# Designing a minibinder against a Myxococcaceae regulator

The target is a winged helix-turn-helix transcriptional regulator from Myxococcaceae.

Target sequence: MDFVDEAKVEAVQPRLLSADTAQQAAELLGAFADPTRLRLLHALSLSELCVCDLAHLVGRSMATTSRQLQQLRHLGLVKYRADGKLVYYSLASTWAKGLIHDAIRQLEGREAA

Starting binder, the first reference: MKTPEEVVEEAKEAFEERVGGNEEAMKQFEELVEDFMEQIEEDDDEDDAEDIPVIFESEVFELAEYYKDKQ

Folding the sequences together gives this model.
């Protein structure tokens, strides 16, 4: 017997997420673990923005900002719309917006306590 | 349909005409091209194939707009 509490292990085991799903979730959550990416996502939670304006807001080159946005788009966190010659980015899901707001509220709660 | 190389050459010609050989502008343009080519080579998602050139062309336009006021 390799378990301390077999009954609890057997109850959990069929509900535990697969290693593959855990890897995908970790990659998705990891996108939020970079300060520049987090600032990009926060800006997009407040307004849709083109790449030039996003680069200005986060203090990076346009090429660096574009690279970050494409990685976020590939992960499904941001989307774009074309409007003439401009592309405007926005958050792709309410989940990402909620996560950012919850993280910020958690820090504000710690400070207020 | 345009090849990635044709997209880049057309964008380069248009960009150089607009910014007149500004070295900083060209450096940033070359970074956009490098990223575009890397995305094209790494793209396994056919849904992304149409988006990559659209975004690239918009970025080139924005970069040129930024530098036209920096003469």
């Amino acid at each position: 017997m390799d378990f301390v509490d077999e009954a609890k292990v057997e109850a959990v085991q069929p509900r535990l997420l697969s290693a593959d799903t855990a890897q995908q979730a970790a990659e998705l959550l990891g996108a939020f673990a970079d300060p520049t990416r987090l600032r990009l996502l926060h800006a997009l939670s407040l307004s849709e923005l083109c790449v030039c304006d996003l680069a200005h807001l986060v203090g990076r080159s346009m090429a660096t900002t574009s690279r970050q946005l494409q990685q976020l788009r590939h992960l499904g966190l941001v989307k774009y719309r074309a409007d003439g010659k401009l592309v405007y980015y926005s958050l792709a899901s309410t989940w990402a917006k909620g996560l950012i707001h919850d993280a910020i509220r958690q820090l504000e709660g710690r400070e207020a306590a | 349909m345009k090849t990635p190389e044709e997209v880049v050459e057309e964008a380069k010609e248009a960009f150089e005409e607009r910014v007149g050989g500004n070295e900083e502008a060209m450096k940033q343009f070359e970074e956009l091209v490098e990223d575009f080519m890397e995305q094209i080579e790494e793209d396994d998602d056919e849904d992304d194939a149409e988006d990559i050139p659209v975004i690239f062309e918009s970025e080139v336009f924005e970069l040129a707009e930024y530098y036209k006021d920096k003469q």

Every structure and every effect on binding described here is computed rather than measured.

## Mutant 1

How does predicted affinity respond to p.Leu32Ala, p.Ile52Val and p.Glu59Lys? In the binder, Leu32 rests against target Ala63, Ile52 has no lasting contact, and Glu59 hydrogen-bonds to target Ser66.

Predicted affinity falls sharply, and the reference stays. The binder cannot be placed reliably, so its new contacts are unknown. Lysine cannot accept a hydrogen bond as glutamate does, which may contribute.

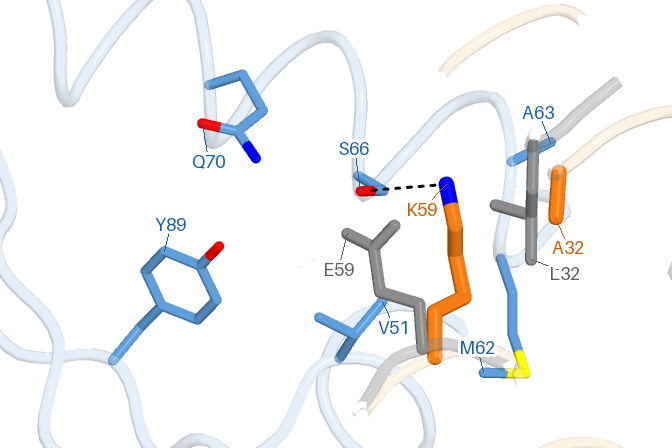
The changes p.Glu59Lys and p.Leu32Ala near target Met62, Ala63 and Ser66, with old side chains gray, new ones orange and target residues blue. The close-ups each come from a single predicted structure, whose polar contacts are dashed; a bond that most other predictions lack is treated as absent in the text.

## Mutant 2

Do p.Val54Ile, p.Glu59Asp and p.Phe61Tyr leave predicted binding intact? Along the binder's third helix, Val54 meets target Tyr80, Glu59 bonds to target Ser66, and Phe61 lies against target Lys85 and Leu86.

Yes, and predicted binding improves greatly, making this the new reference. Ile54 grazes target Tyr80, Ala82 and Val87, while Asp59 and Tyr61 keep their predecessors' partners. Binder Gln28 gains hydrogen bonds to the backbone of target Met62 and Ala63, although binder Asp48 loses one to target His74. The shorter aspartate may let the proteins settle closer, but no single change can be credited.

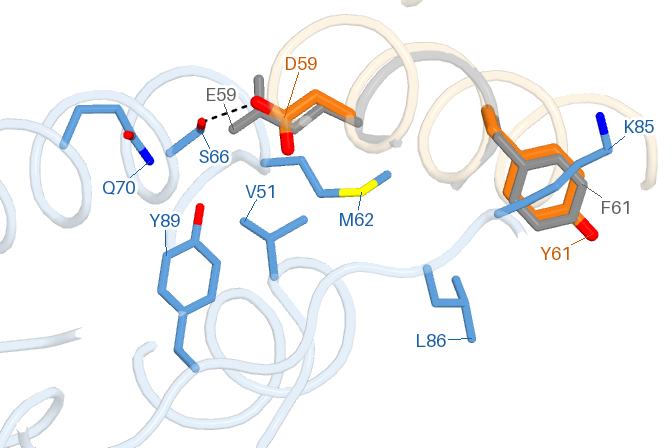
The changes p.Glu59Asp and p.Phe61Tyr with target Ser66, Lys85 and Leu86.

## Mutant 3

Would p.Ile54Lys, p.Asp59Glu and p.Leu63Gln hurt how the binder sticks? Its Ile54 grazes target Tyr80, Asp59 bonds to target Ser66, and Leu63 leans on target Met62.

Yes, they are predicted to hurt badly. All three positions keep those partners, but binder Gln28 loses its contacts. Polar side chains probably suit these nonpolar patches poorly, and the longer acid may alter the fit.

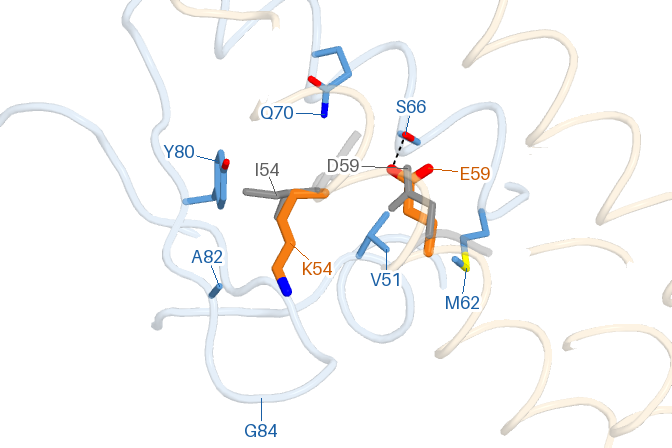
The changes p.Asp59Glu and p.Ile54Lys with target Met62, Ser66 and Tyr80.

## Mutant 4

Are p.Ser58His, p.Tyr61Phe and p.Leu63Ile expected to enhance or reduce affinity? Binder Ser58 hydrogen-bonds to the backbone of target Lys85 and Val87, Tyr61 covers target Lys85 and Leu86, and Leu63 meets target Met62.

They are expected to reduce it. His58 bonds to the backbone of target Gly84 instead, Phe61 loses target Leu86, and Ile63 keeps its partner. Histidine may be too bulky to sit where serine does.

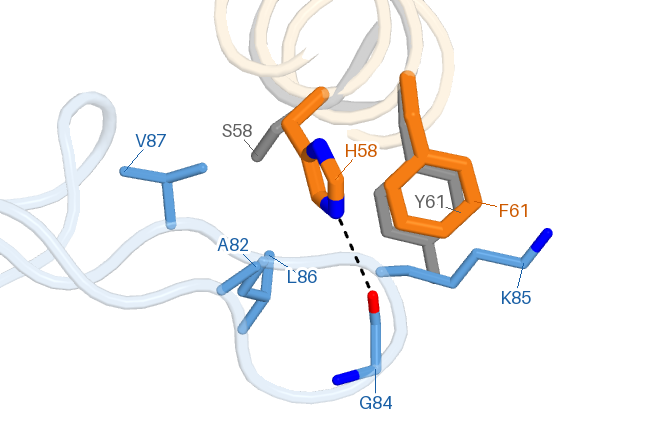
The changes p.Ser58His and p.Tyr61Phe with target Gly84, Lys85, Leu86 and Val87.

## Mutant 5

Could p.Asp35Asn, p.Asp59Ser and p.Glu62Lys cost the binder some grip? Its Asp35 forms a salt bridge with target Arg67, Asp59 bonds to target Ser66, and Glu62 hydrogen-bonds to the backbone of target Cys52.

Yes, the predicted grip loosens greatly. No trustworthy arrangement of the complex emerges. Removing three acids, with one charge reversed, plausibly disrupts several polar links at once.

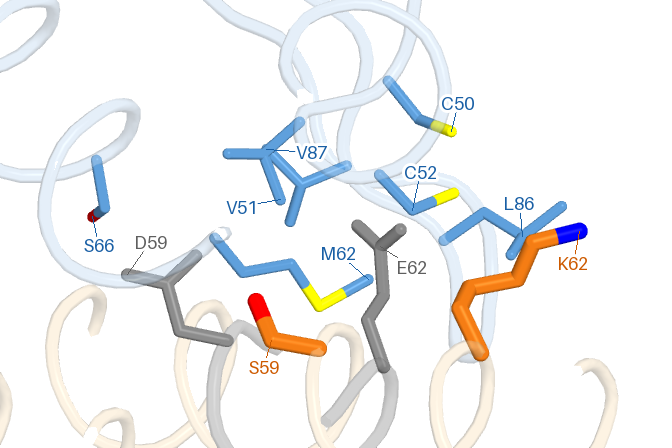
The changes p.Glu62Lys and p.Asp59Ser with target Cys50, Cys52 and Ser66.

## Mutant 6

Are p.Glu31Phe, p.Ser58Thr and p.Glu62Ser bad news for binding? Binder Glu31 pairs with target Arg67, while binder Ser58 and Glu62 both bond to the target's backbone.

Yes, predicted binding suffers severely. The binder's placement is too uncertain to reveal contacts. Phenylalanine cannot form a salt bridge, and serine is probably too short to reach target Cys52.

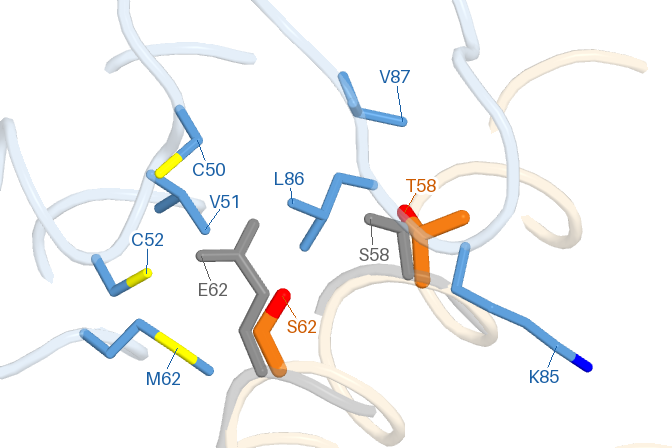
The changes p.Glu62Ser and p.Ser58Thr with target Cys52, Lys85 and Val87.

## Mutant 7

What happens to predicted affinity with p.Glu31Leu, p.Ile55Leu and p.Leu63Thr? Binder Glu31 pairs with target Arg67, Ile55 nestles among target Gln70, Arg73 and Tyr80, and Leu63 meets target Met62.

Predicted affinity falls steeply. Leu31 lacks the salt bridge, Thr63 only skims target Met62, and binder Gln28 disengages. Leu55 keeps the old partners and adds target Val87. Poorer cover of the methionine is one plausible cause.

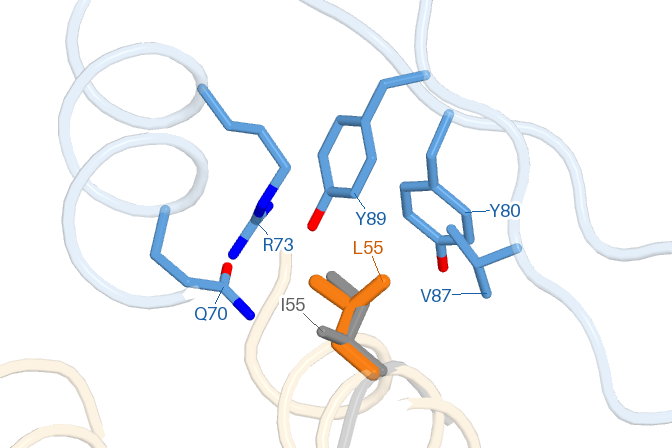
The change p.Ile55Leu with target Gln70, Arg73, Tyr80 and Val87.

## Mutant 8

Do p.Asp48Pro, p.Asp51Glu and p.Ile55Leu leave predicted binding intact? Both binder aspartates form salt bridges with target Arg73, Asp51 also hydrogen-bonds to target Tyr80, and Ile55 touches both partners and target Gln70.

No, they impair predicted binding. Pro48 makes no lasting contact, Glu51 keeps the salt bridge without the hydrogen bond, and Leu55 trades target Gln70 for Val87. A thinner polar network around the arginine and tyrosine may explain the drop.

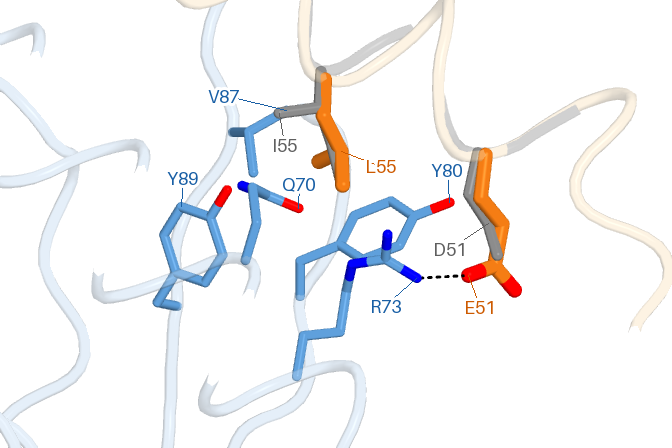
The changes p.Ile55Leu and p.Asp51Glu with target Gln70, Arg73 and Tyr80.

## Mutant 9

Would p.Glu31Asp, p.Asp35Val and p.Gln39Gly hurt how the binder sticks? On its second helix, Glu31 and Asp35 pair with target Arg67, and Gln39 touches target Gln70.

No, little effect is predicted, and the reference stays. Asp31 makes only glancing contact, Gly39 makes none, and binder Gln28 disengages. However, Val35 rests against target Ala63, Ser66 and Arg67, and binder Glu38 takes up a salt bridge with that arginine, perhaps compensating.

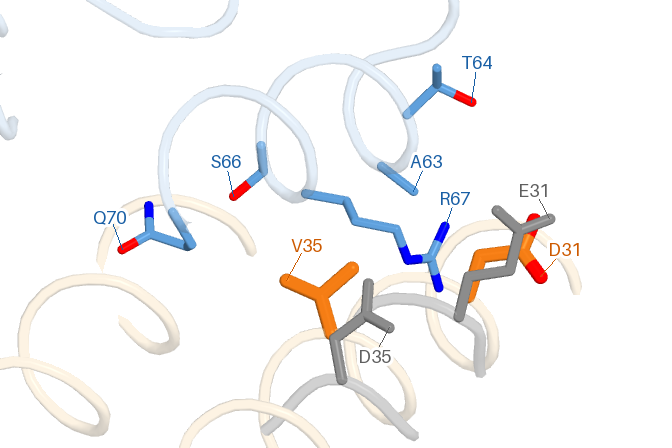
The changes p.Asp35Val and p.Glu31Asp with target Ala63, Ser66 and Arg67.

## Mutant 10

Are p.Gln28Glu, p.Asp35Glu and p.Glu62Tyr expected to enhance or reduce affinity? Binder Gln28 bonds to the backbone of target Met62 and Ala63, Asp35 pairs with target Arg67, and Glu62 bonds to the backbone of target Cys52.

A reduction is expected. Glu28 keeps only the bond to target Met62, and Glu35 retains the salt bridge. Tyr62 lies against the target's cysteines without the backbone bond, suggesting that bulk does not replace it.

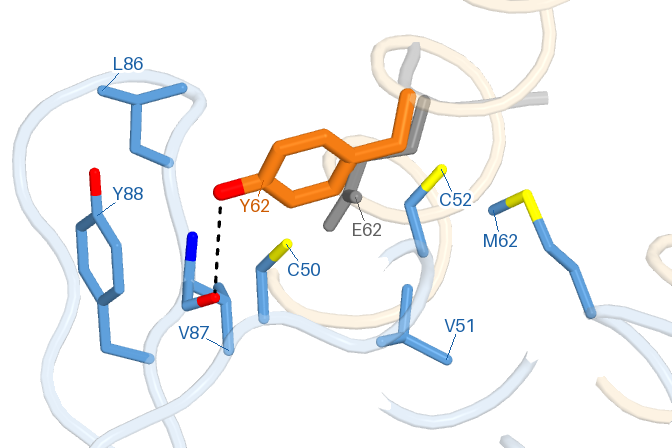
The change p.Glu62Tyr with target Cys50, Val51, Cys52 and Leu86.

## Mutant 11

Could p.Glu31Trp, p.Glu62Trp and p.Tyr66Val cost the binder some grip? Its Glu31 pairs with target Arg67, Glu62 bonds to target Cys52, and Tyr66 covers target Met62.

Yes, the modelled grip loosens greatly. Trp31 and Val66 only brush the target, and binder Gln28 disengages. Trp62 reaches target Tyr88 but makes no backbone bond. Lost polar links and a less covered methionine may both contribute.

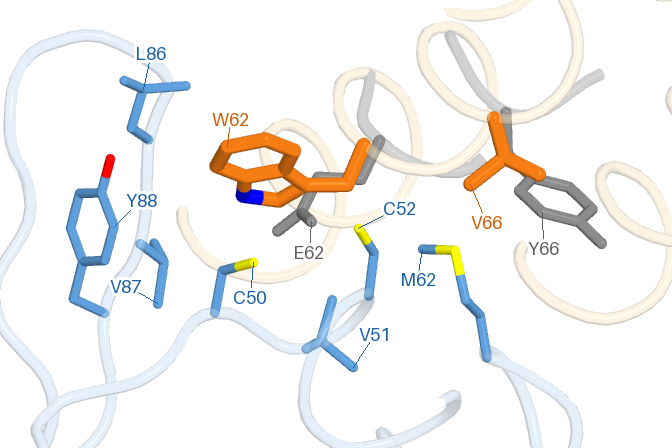
The changes p.Glu62Trp and p.Tyr66Val with target Cys52, Met62 and Tyr88.

## Mutant 12

Are p.Asp35Glu, p.Tyr61His and p.Leu63Met bad news for binding? Binder Asp35 pairs with target Arg67, Tyr61 spans target Lys85 and Leu86, and Leu63 meets target Met62.

Yes, predicted binding suffers. Glu35 touches the arginine without a salt bridge, His61 loses target Leu86, and Met63 keeps its partner. Binder Gln28 disengages, while Asp48 regains its bond to target His74. The smaller ring may cover the target less well.

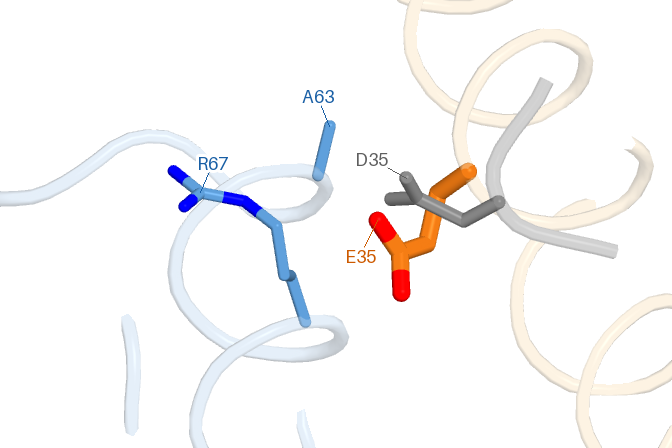
The change p.Asp35Glu with target Ala63 and Arg67.

## Mutant 13

How does predicted affinity respond to p.Asp48Gln, p.Asp51Ile and p.Ile55Met? Both binder aspartates pair with target Arg73, Asp51 bonds to target Tyr80, and Ile55 sits against both partners.

Predicted affinity falls sharply. Gln48 hydrogen-bonds to the arginine, Ile51 merely rests on the tyrosine, and Met55 adds target Tyr89. Both salt bridges are gone, so leaving target Arg73 without a countercharge is a likely cause.

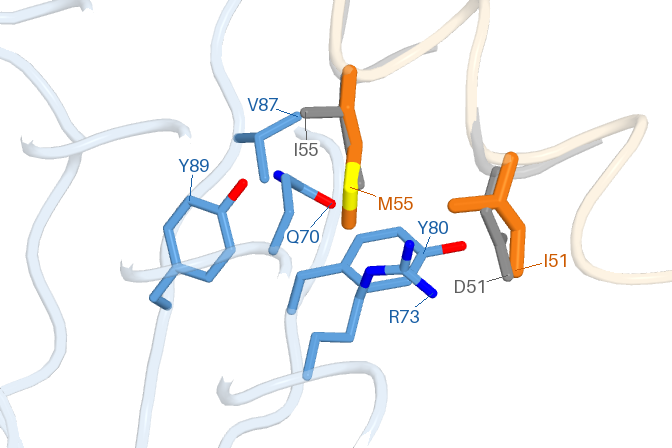
The changes p.Ile55Met and p.Asp51Ile with target Arg73, Tyr80 and Tyr89.

## Mutant 14

Do p.Ile52Glu, p.Asp59Gly and p.Glu62Ser leave predicted binding intact? Binder Ile52 skims target Arg73, Asp59 bonds to target Ser66, and Glu62 bonds to target Cys52.

No, they severely impair predicted binding. Glu52 gains a salt bridge with target Arg73, and binder Gln39 bonds to target His74, but Gly59 and Ser62 lose their predecessors' hydrogen bonds. Those losses probably outweigh the gains, and glycine may also destabilize the helix.

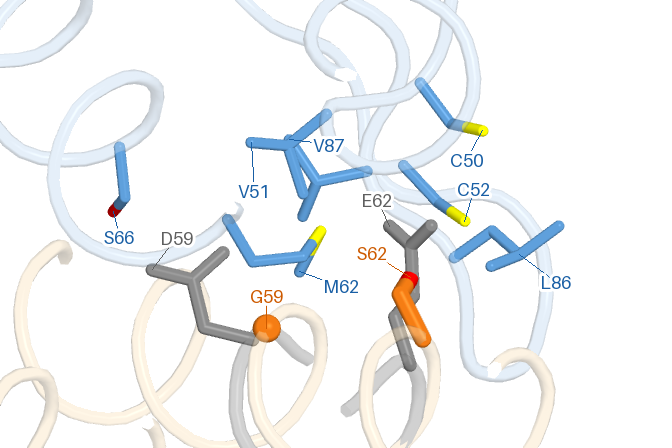
The changes p.Glu62Ser and p.Asp59Gly with target Cys52, Met62 and Ser66.

## Mutant 15

Would p.Gln28Leu, p.Ile54Leu and p.Glu62Tyr hurt how the binder sticks? Its Gln28 and Glu62 bond to the target's backbone, while Ile54 grazes target Tyr80, Ala82 and Val87.

Yes, they are predicted to hurt badly. Leu28 loses contact, Leu54 settles on target Tyr80 and Ala82, and Tyr62 bonds to the backbone of target Val87 instead of Cys52. That relocated bond seems a poor substitute, though the other changes may share the blame.

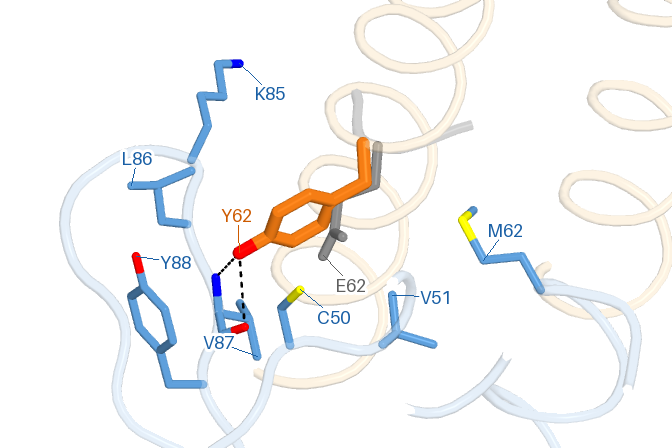
The change p.Glu62Tyr with target Cys50, Leu86 and Val87.

## Mutant 16

Are p.Met1Ser, p.Asp43Thr and p.Pro53Lys expected to enhance or reduce affinity? Binder Met1 and Asp43 lie in loops and Pro53 in the third helix, all without lasting target contact.

They are expected to enhance it, and this becomes the reference. The new residues also stay clear of the target, while binder Gln39 now touches target His74. Contacts explain little here. Removing proline may steady the main binding helix, but that change is not tested alone.

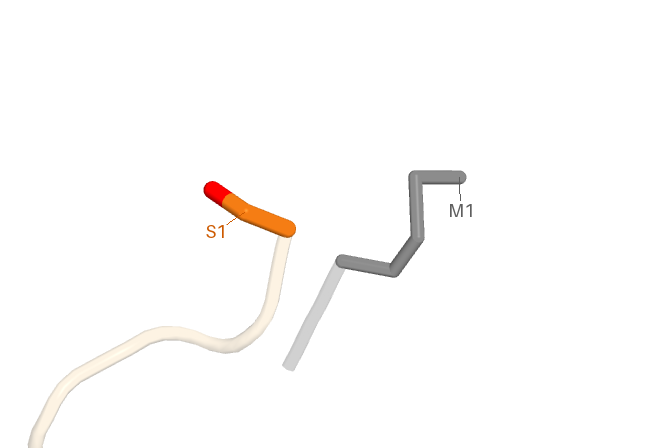
The change p.Met1Ser, with no target residue near enough to draw.

## Mutant 17

Could p.Asp35Val, p.Glu38Asp and p.Glu62Gln cost the binder some grip? Its Asp35 pairs with target Arg67, Glu38 has no lasting contact, and Glu62 bonds to the backbone of target Cys52.

No, the predicted grip stays about as before, and the reference is kept. Val35 rests on target Ala63 and Arg67, Asp38 supplies the salt bridge, and Gln62 preserves the backbone bond. Binder Gln28 disengages, while Gln39 and Asp48 bond to target His74. Binder position 62 appears to need hydrogen bonding more than charge.

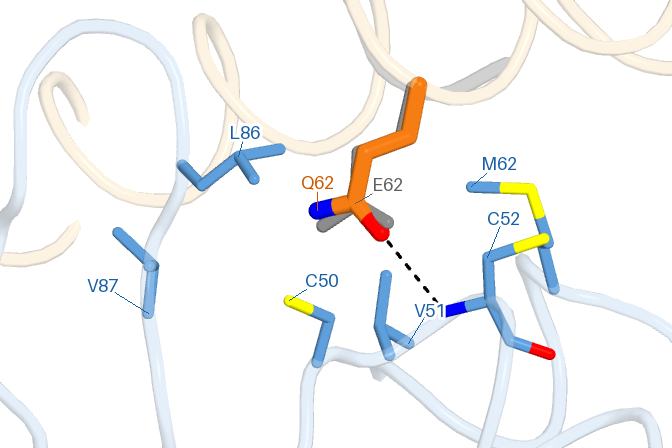
The change p.Glu62Gln with target Cys50, Cys52 and Leu86.

## What this target wants from a binder

The best design is mutant 16, with far better predicted binding than the start. It carries p.Val54Ile, p.Glu59Asp and p.Phe61Tyr, together with p.Met1Ser, p.Asp43Thr and p.Pro53Lys.

Final sequence: SKTPEEVVEEAKEAFEERVGGNEEAMKQFEELVEDFMEQIEETDDEDDAEDIKIIFESDVYELAEYYKDKQ

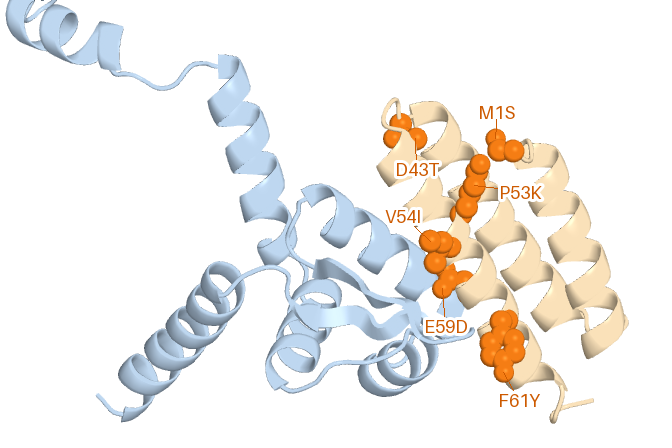
The whole final complex, with the target pale blue, the binder pale orange and side chains that differ from the start as orange spheres.

Because the changes come in groups, preferences at single positions are inferences. The predictions favor an interface carried by the binder's third helix, with well-placed polar groups. Acids at 48 and 51 pair with target Arg73, a small serine at 58 bonds to the backbone of target Lys85 and Val87, and a short aspartate at 59 meets target Ser66. At 62, either glutamate or glutamine reaches the backbone of target Cys52.

Around these links, the predictions favor isoleucines at 54 and 55 against target Tyr80, tyrosine at 61 over target Lys85 and Leu86, and leucine at 63 with tyrosine at 66 against target Met62. The second helix seems more forgiving: valine at 35 and loss of the binder's Gln28 contacts are tolerated in mutants where an acid at 38 pairs with target Arg67. Replacing the proline at 53 may also help.

The predictions disfavor stripping the acids from around target Arg73, placing polar residues at binder position 63, and putting a short, aromatic or positive side chain at binder position 62. Overall, they favor keeping the hydrogen bonds and salt bridges of the third helix over adding bulk.